Student: The target is a JAB domain-containing protein from Candidatus Woesearchaeota.

Target sequence: MLKPFSKVVLSSETAEDIAVLAAEAAPREFFSFVGGKVRDGVLRLDGLYYQQYYASEQFATVFHNLPMLNDCQATVHSHPGIARPSAADLHTFGKHGLVHFIIAKPYRIVDLRCFDKQGVPLAFSIERPLRKAY

Starting nanobody, numbered sequentially like the target: EVQLVESGGGTVQPGGSLRLSCEVSGTTVSKAEVGWDRQAPGKQRELVATINSDGDIDYADSVKGRFAISRDKDKNTVYLEMNNLKPEDTAVYYCDVFIWIGDGLTAEYSWGQGTQVTVSS

The two are predicted to dock like this:
Amino acid sequence: MLKPFSKVVLSSETAEDIAVLAAEAAPREFFSFVGGKVRDGVLRLDGLYYQQYYASEQFATVFHNLPMLNDCQATVHSHPGIARPSAADLHTFGKHGLVHFIIAKPYRIVDLRCFDKQGVPLAFSIERPLRKAY
Amino acid sequence: EVQLVESGGGTVQPGGSLRLSCEVSGTTVSKAEVGWDRQAPGKQRELVATINSDGDIDYADSVKGRFAISRDKDKNTVYLEMNNLKPEDTAVYYCDVFIWIGDGLTAEYSWGQGTQVTVSS
């Protein structure tokens, strides 16, 4: 099956927010849905929605009835260890979202990793929003 | 651009040993997250072992105590020592590297062509 996108772009503001929120939540797990949709083969991600501050592999299941979830095509959560998905993470990844981020201690932007639903690592870019015409 | 070349695969009997090598260019293995994955015919690609940039190592449960990952800064090479090999270890083994490029703006994940390991009686 062809992917609906060939490129993943995360806004710099969202990346900064993830790093801050994950660090503030530690040692508790941080989870959030990430806003964005595919346009012209690019999955553009901006904004955090429905942030949670507790460990639960059932996060995505509990929140699938939330409004605007179709506008949140990614998730993010934090690990105290290596930023690779566990078996429980892979189960959760299969429930909602096109891509999934993990941020590991010490929760800097450079500690972000991106994965598809099967846990295969994906390349991604961090960009500032495009400048609008005045 | 990161390039990876795996070598050291081959055919061995059960209980045998192999050492896989991955020569890396375009980045420094001591600053990267490096690892080995494998894929057997008809199965999903699975993690075998990783070393992150801080030196933390993780192994798949199926290989703990039998496999050892390491890196050599002088040769810019990642190794996987495989001991007490079993038929279920038969797979193509891939070396992988994760790095940030463009002043930390682009996350890049690279892997090589793979090297075949066959364990048969």

Tutor: All structures and outcomes here are computed predictions about the binding interface, not measurements.

Student: What does F98W do? The binder's Phe98, in CDR3, packs against the target's Arg113.

Tutor: This mutant underperforms the starting design in silico, so the start remains the current lead. No reliable pose emerges, and we can only guess that the larger ring is hard to accommodate.

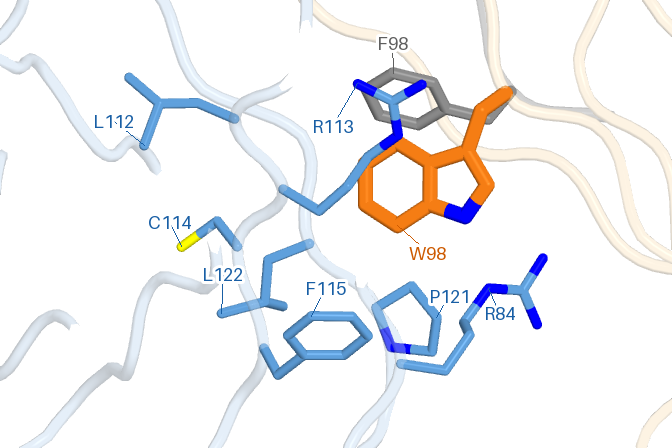
F98W near the target's Arg113 and Pro121, with the old side chain gray, the new one orange and target residues blue. In every panel, a dashed line is a polar contact in that particular model; the discussion ignores those that don't recur across predictions.

Student: What about N52L/F98T/Y109F? Asn52 in CDR2 has no stable contact, while in CDR3 Phe98 meets the target's Arg113 and Tyr109 its Pro121.

Tutor: Predicted binding is far weaker, and the lead stays. The mutant has no dependable pose. Losing the ring at 98 might matter, but the effects of these edits cannot be separated.

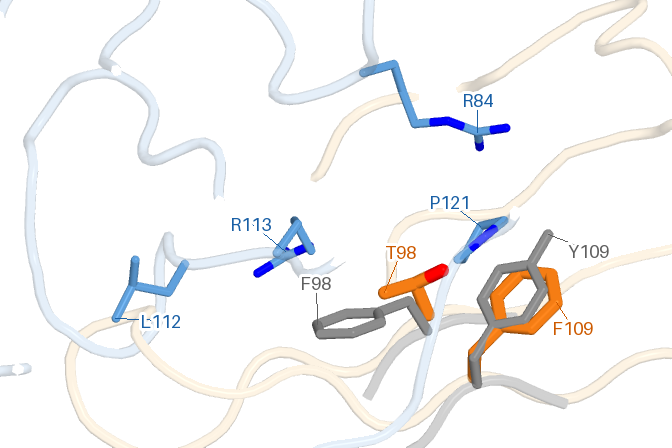
Y109F and F98T laid onto the earlier design's pose, near the target's Arg113 and Pro121.

Student: And T50S? Thr50 in CDR2 only grazes the target's Ile82.

Tutor: It performs about like the current lead in silico and is not adopted. Serine grazes Ile82 too, suggesting that threonine's methyl group contributes little.

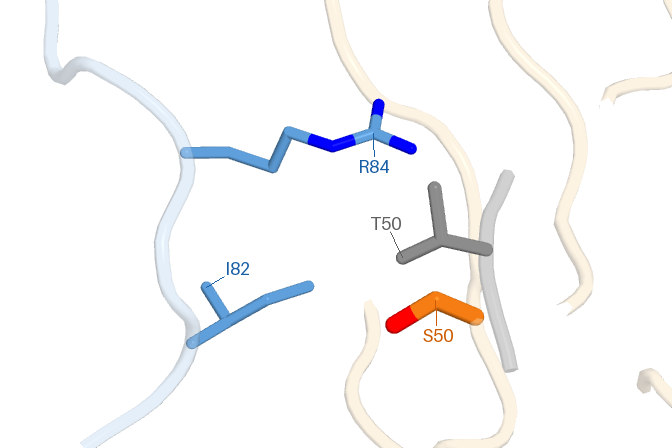
T50S beside the target's Ile82 and Arg84.

Student: How does D54Y fare? Asp54, also in CDR2, has no consistent contact with the target.

Tutor: The mutant is predicted to bind more tightly and becomes the current lead. Tyr54 packs against the target's Pro106 and Asp111 and hydrogen-bonds to that aspartate, while the binder's Glu33 gains a salt bridge to the target's Arg84. Tyrosine probably helps by reaching further, with a ring for packing and a hydroxyl that suits a carboxylate.

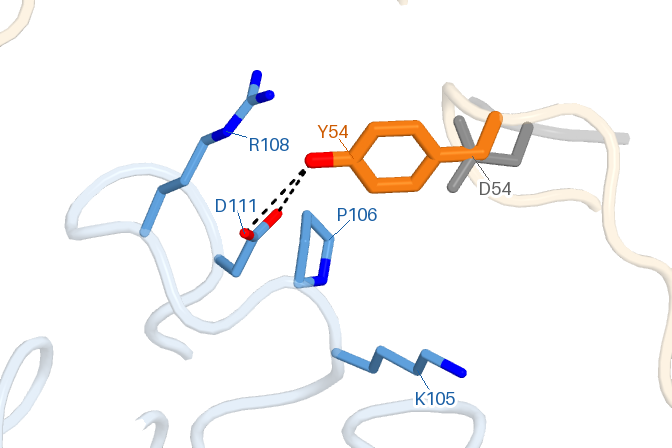
D54Y with the target's Pro106, Arg108 and Asp111.

Student: What happens with D96Y? Asp96 in CDR3 forms a salt bridge with the target's Arg84.

Tutor: It outperforms the current lead in silico and replaces it. Tyr96 only brushes Arg84, and the binder's Trp100 gains packing against the target's Ile109. The contacts don't fully explain the gain, but that salt bridge appears dispensable.

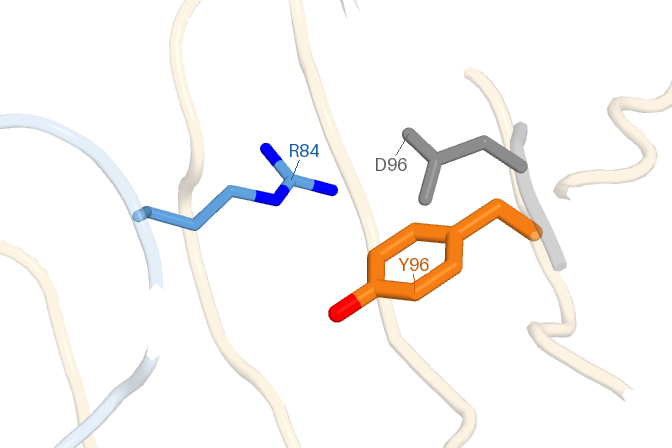
D96Y next to the target's Arg84.

Student: What about Y109R? The binder's Tyr109 now rests against the target's Arg113 and Pro121.

Tutor: This one underperforms by a wide margin in silico, and Tyr109 stays. No trustworthy pose is found. A charge may be unwelcome beside the nonpolar proline, and a positive one could also repel Arg113.

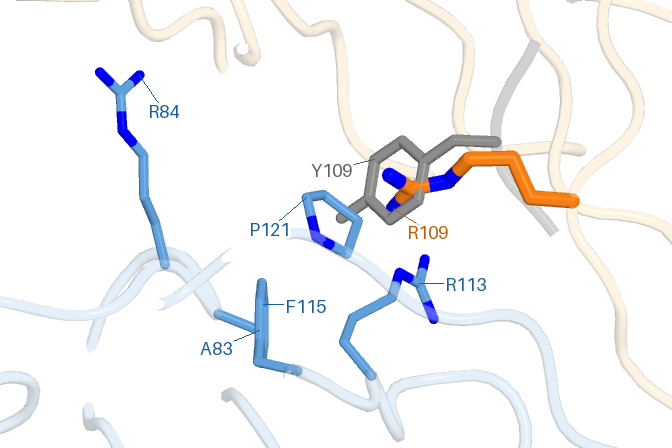
Y109R near the target's Arg113 and Pro121.

Student: And D58H? Asp58 in CDR2 lies against the target's Ile82.

Tutor: Tighter binding is predicted, making this mutant the current lead. His58 packs on the same isoleucine. A largely neutral ring is plausibly a better neighbor for a hydrocarbon side chain than a carboxylate, which prefers to stay hydrated.

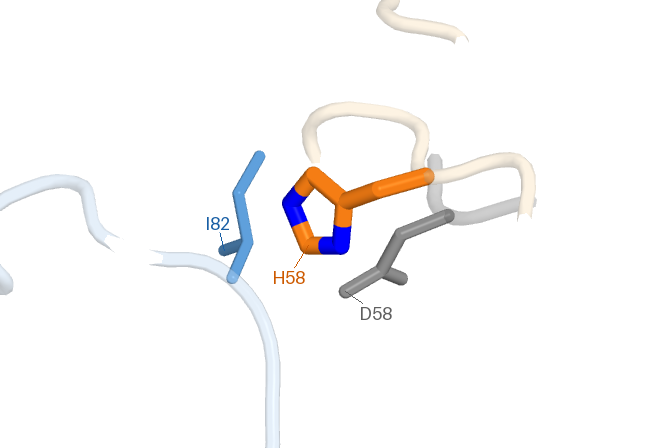
D58H beside the target's Ile82.

Student: How does F98W behave in this background? The binder's Phe98 still leans on the target's Arg113.

Tutor: It is predicted to bind more weakly than the current lead, so Phe98 remains. This time there is a pose, with Trp98 against the target's Arg113 and Pro121. The added contact brings no net benefit, and both results suggest that the smaller ring fits better.

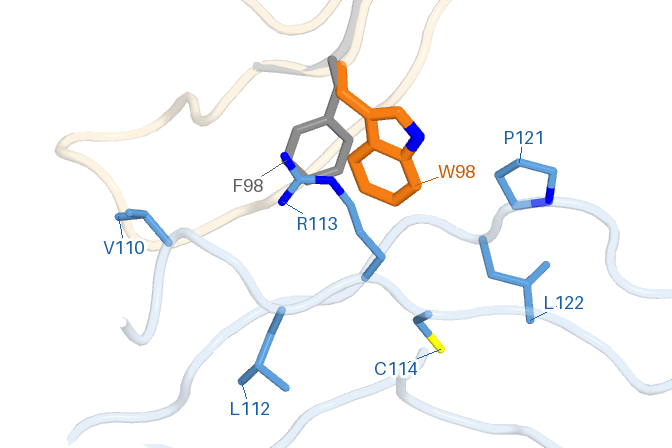
F98W with the target's Arg113 and Pro121.

Student: What does Y54K do? The binder's Tyr54 packs against the target's Pro106 and Asp111 and hydrogen-bonds to the latter.

Tutor: The mutant underperforms in silico and is set aside. Lysine might in principle pair with Asp111, but here it lands near the target's Arg108, another positive charge. Repulsion and the loss of tyrosine's contacts probably both count. Elsewhere, packing on the target's Ile82 passes from the binder's Thr50 to its Leu47.

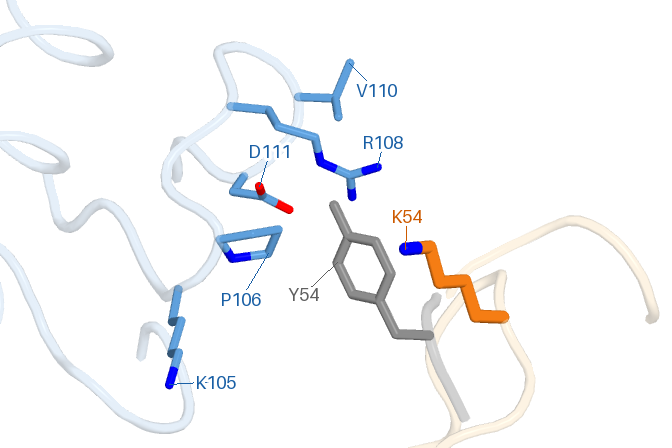
Y54K among the target's Pro106, Arg108 and Asp111.

Student: What about L105T/T106Q/Y109T, all in CDR3? Leu105 pairs backbone to backbone with the target's Ile126, Thr106 hydrogen-bonds to its Ser125, and Tyr109 packs against its Pro121.

Tutor: Together they outperform the current lead in silico, and all three carry forward. Thr105 keeps the backbone bond, Gln106 lightly touches the target's Phe124 and Ser125, and Thr109 just reaches Pro121. These lighter contacts don't explain the gain. Threonine favors extended backbones, which might help the loop lie along the target's strand, but no single edit can be credited.

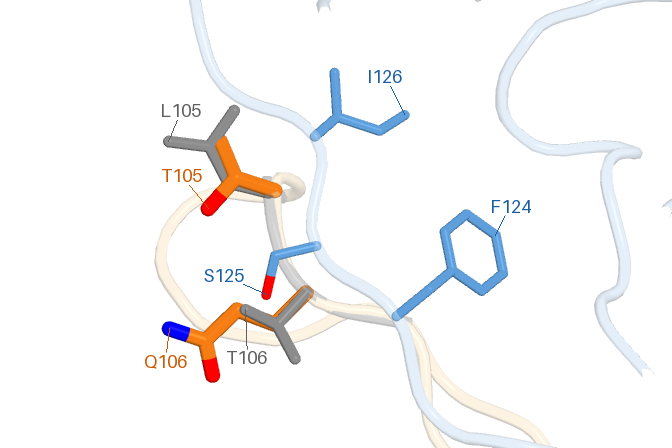
L105T and T106Q along the target's Phe124, Ser125 and Ile126.

Student: And T50H? The binder's Thr50 currently packs against the target's Ile82.

Tutor: Weaker binding is predicted, so the lead is unchanged. His50 still packs against Ile82. Since serine was tolerated here, the ring may simply be too bulky, although the contacts show no clear cause.

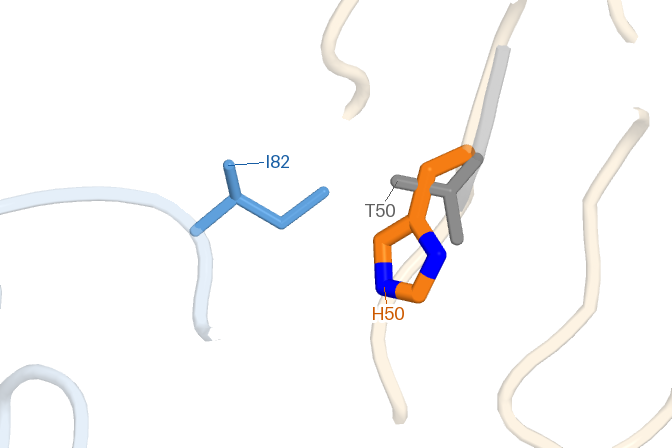
T50H beside the target's Ile82.

Student: What comes of the reversal H58D? The binder's His58 sits against the target's Ile82.

Tutor: It underperforms the current lead in silico, and histidine is retained. Asp58 still contacts Ile82, so the difference probably lies in the chemistry of that contact. Swaps in both directions favor the ring over the negative charge.

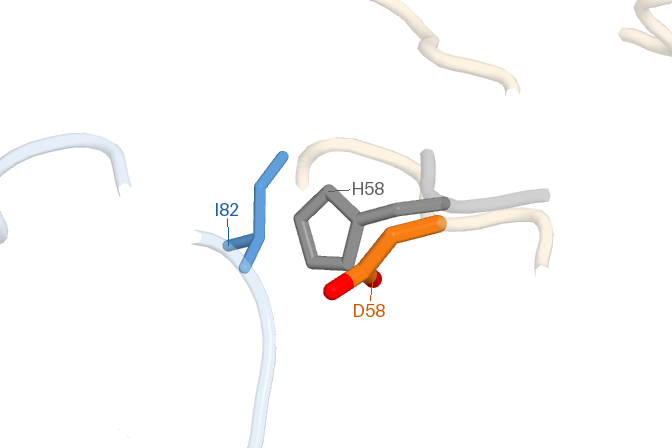
H58D next to the target's Ile82.

Student: How about T50V, again changing the binder's Thr50 where it meets the target's Ile82?

Tutor: Predicted binding is essentially unchanged, and the current lead keeps threonine. Valine has nearly the same shape and also packs against Ile82. Taken with serine and histidine, this suggests that small size matters more than polarity here.

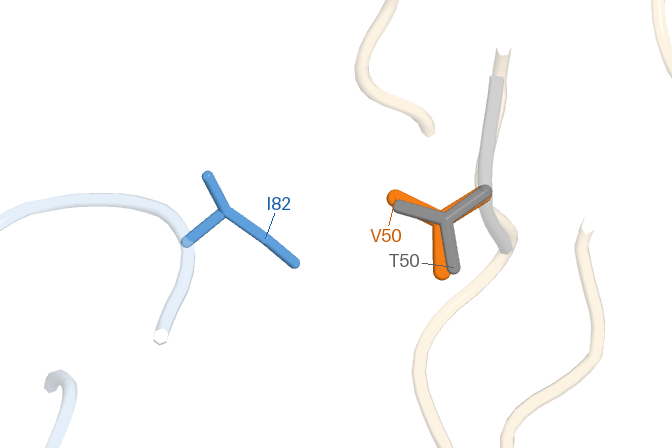
T50V beside the target's Ile82.

Student: What about Y54F? In the current lead, Tyr54 packs against the target's Pro106, Arg108 and Asp111, hydrogen-bonding to the charged pair.

Tutor: The mutant is predicted to bind more weakly, so tyrosine stays. Phe54 merely skims Arg108. The binder's Gln44, Arg45 and Thr109 gain contacts with the target's Leu90, Val120 and Leu122, respectively, without making up the loss. Because only the hydroxyl is removed, its hydrogen bonds probably hold the ring in place.

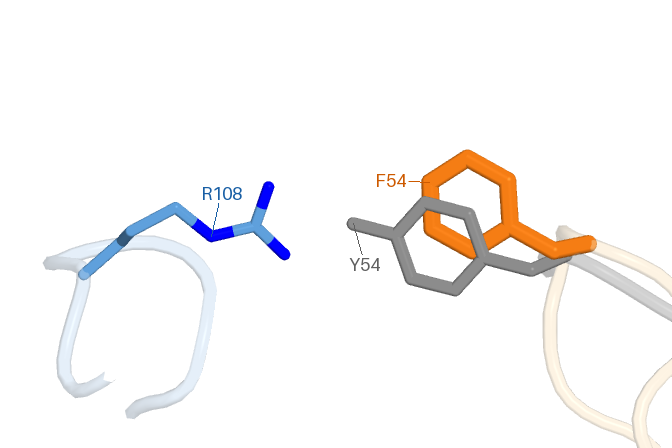
Y54F near the target's Arg108, with the old binder laid onto the new pose.

Student: And T109D? The binder's Thr109 makes only slight contact with the target's Pro121.

Tutor: In silico it underperforms the current lead heavily and is dropped. Asp109 finds no steady partner, the pose shifts, and the binder's framework residue Trp111 loses its packing on Pro121. With the arginine result, this suggests that the position tolerates charge of either sign poorly, even where the direct contact is light.

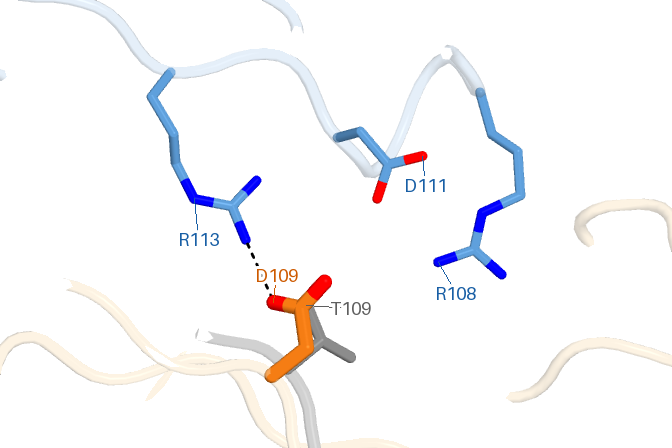
T109D with the target's Arg108, Asp111 and Arg113, the old binder laid onto the new pose.

Student: What does Q106T do? The binder's Gln106 brushes the target's Phe124 and Ser125.

Tutor: It is about level with the current lead in silico and is not kept. Thr106 restores the hydrogen bond to Ser125, and the binder's Glu108 gains packing against the target's Ala123. That bond apparently adds little, and the earlier triple mutant's gain probably owes more to its other edits.

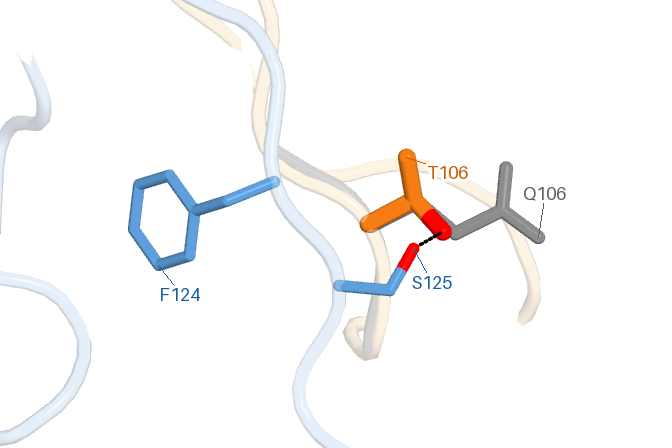
Q106T beside the target's Phe124 and Ser125.

Student: Which design is best overall?

Tutor: The one carrying D54Y/D58H/D96Y/L105T/T106Q/Y109T. It is predicted to bind far more tightly than the start, with a confidently modelled interface.

Final sequence: EVQLVESGGGTVQPGGSLRLSCEVSGTTVSKAEVGWDRQAPGKQRELVATINSYGDIHYADSVKGRFAISRDKDKNTVYLEMNNLKPEDTAVYYCYVFIWIGDGTQAETSWGQGTQVTVSS

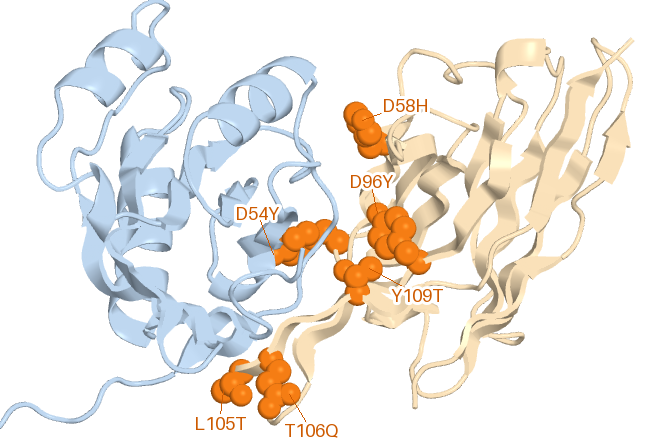
The whole final complex, with the target pale blue, the binder pale orange and side chains that differ from the start as orange spheres.

Student: So what does this target want from a binder?

Tutor: The predictions favor a CDR3 that pairs with the target's strand, through backbone bonds from Thr105 to Ile126 and from Ala107 to Phe124. The binder's Trp100 covers the target's hydrophobic Ile109, Val110, Phe124 and Ile126 and hydrogen-bonds to the Val110 backbone, though it was never varied.

The target's arginines take acidic and aromatic partners. Arg113 meets the binder's Glu33 and Phe98, while Arg84 has a salt bridge with Asp37, packing from Leu47 and, in the final model, a hydrogen bond with Tyr96. The target's Pro121 packs against the binder's Trp111.

In CDR2, the predictions favor tyrosine at 54, offering both ring and hydroxyl to the target's Pro106, Arg108 and Asp111. Beside its Ile82, they favor histidine at 58 and a small side chain at 50. Binder position 106 accepts glutamine or threonine. They disfavor tryptophan at 98, histidine at 50, aspartate at 58 or 96, aspartate, lysine or phenylalanine at 54, and above all a charged side chain at 109.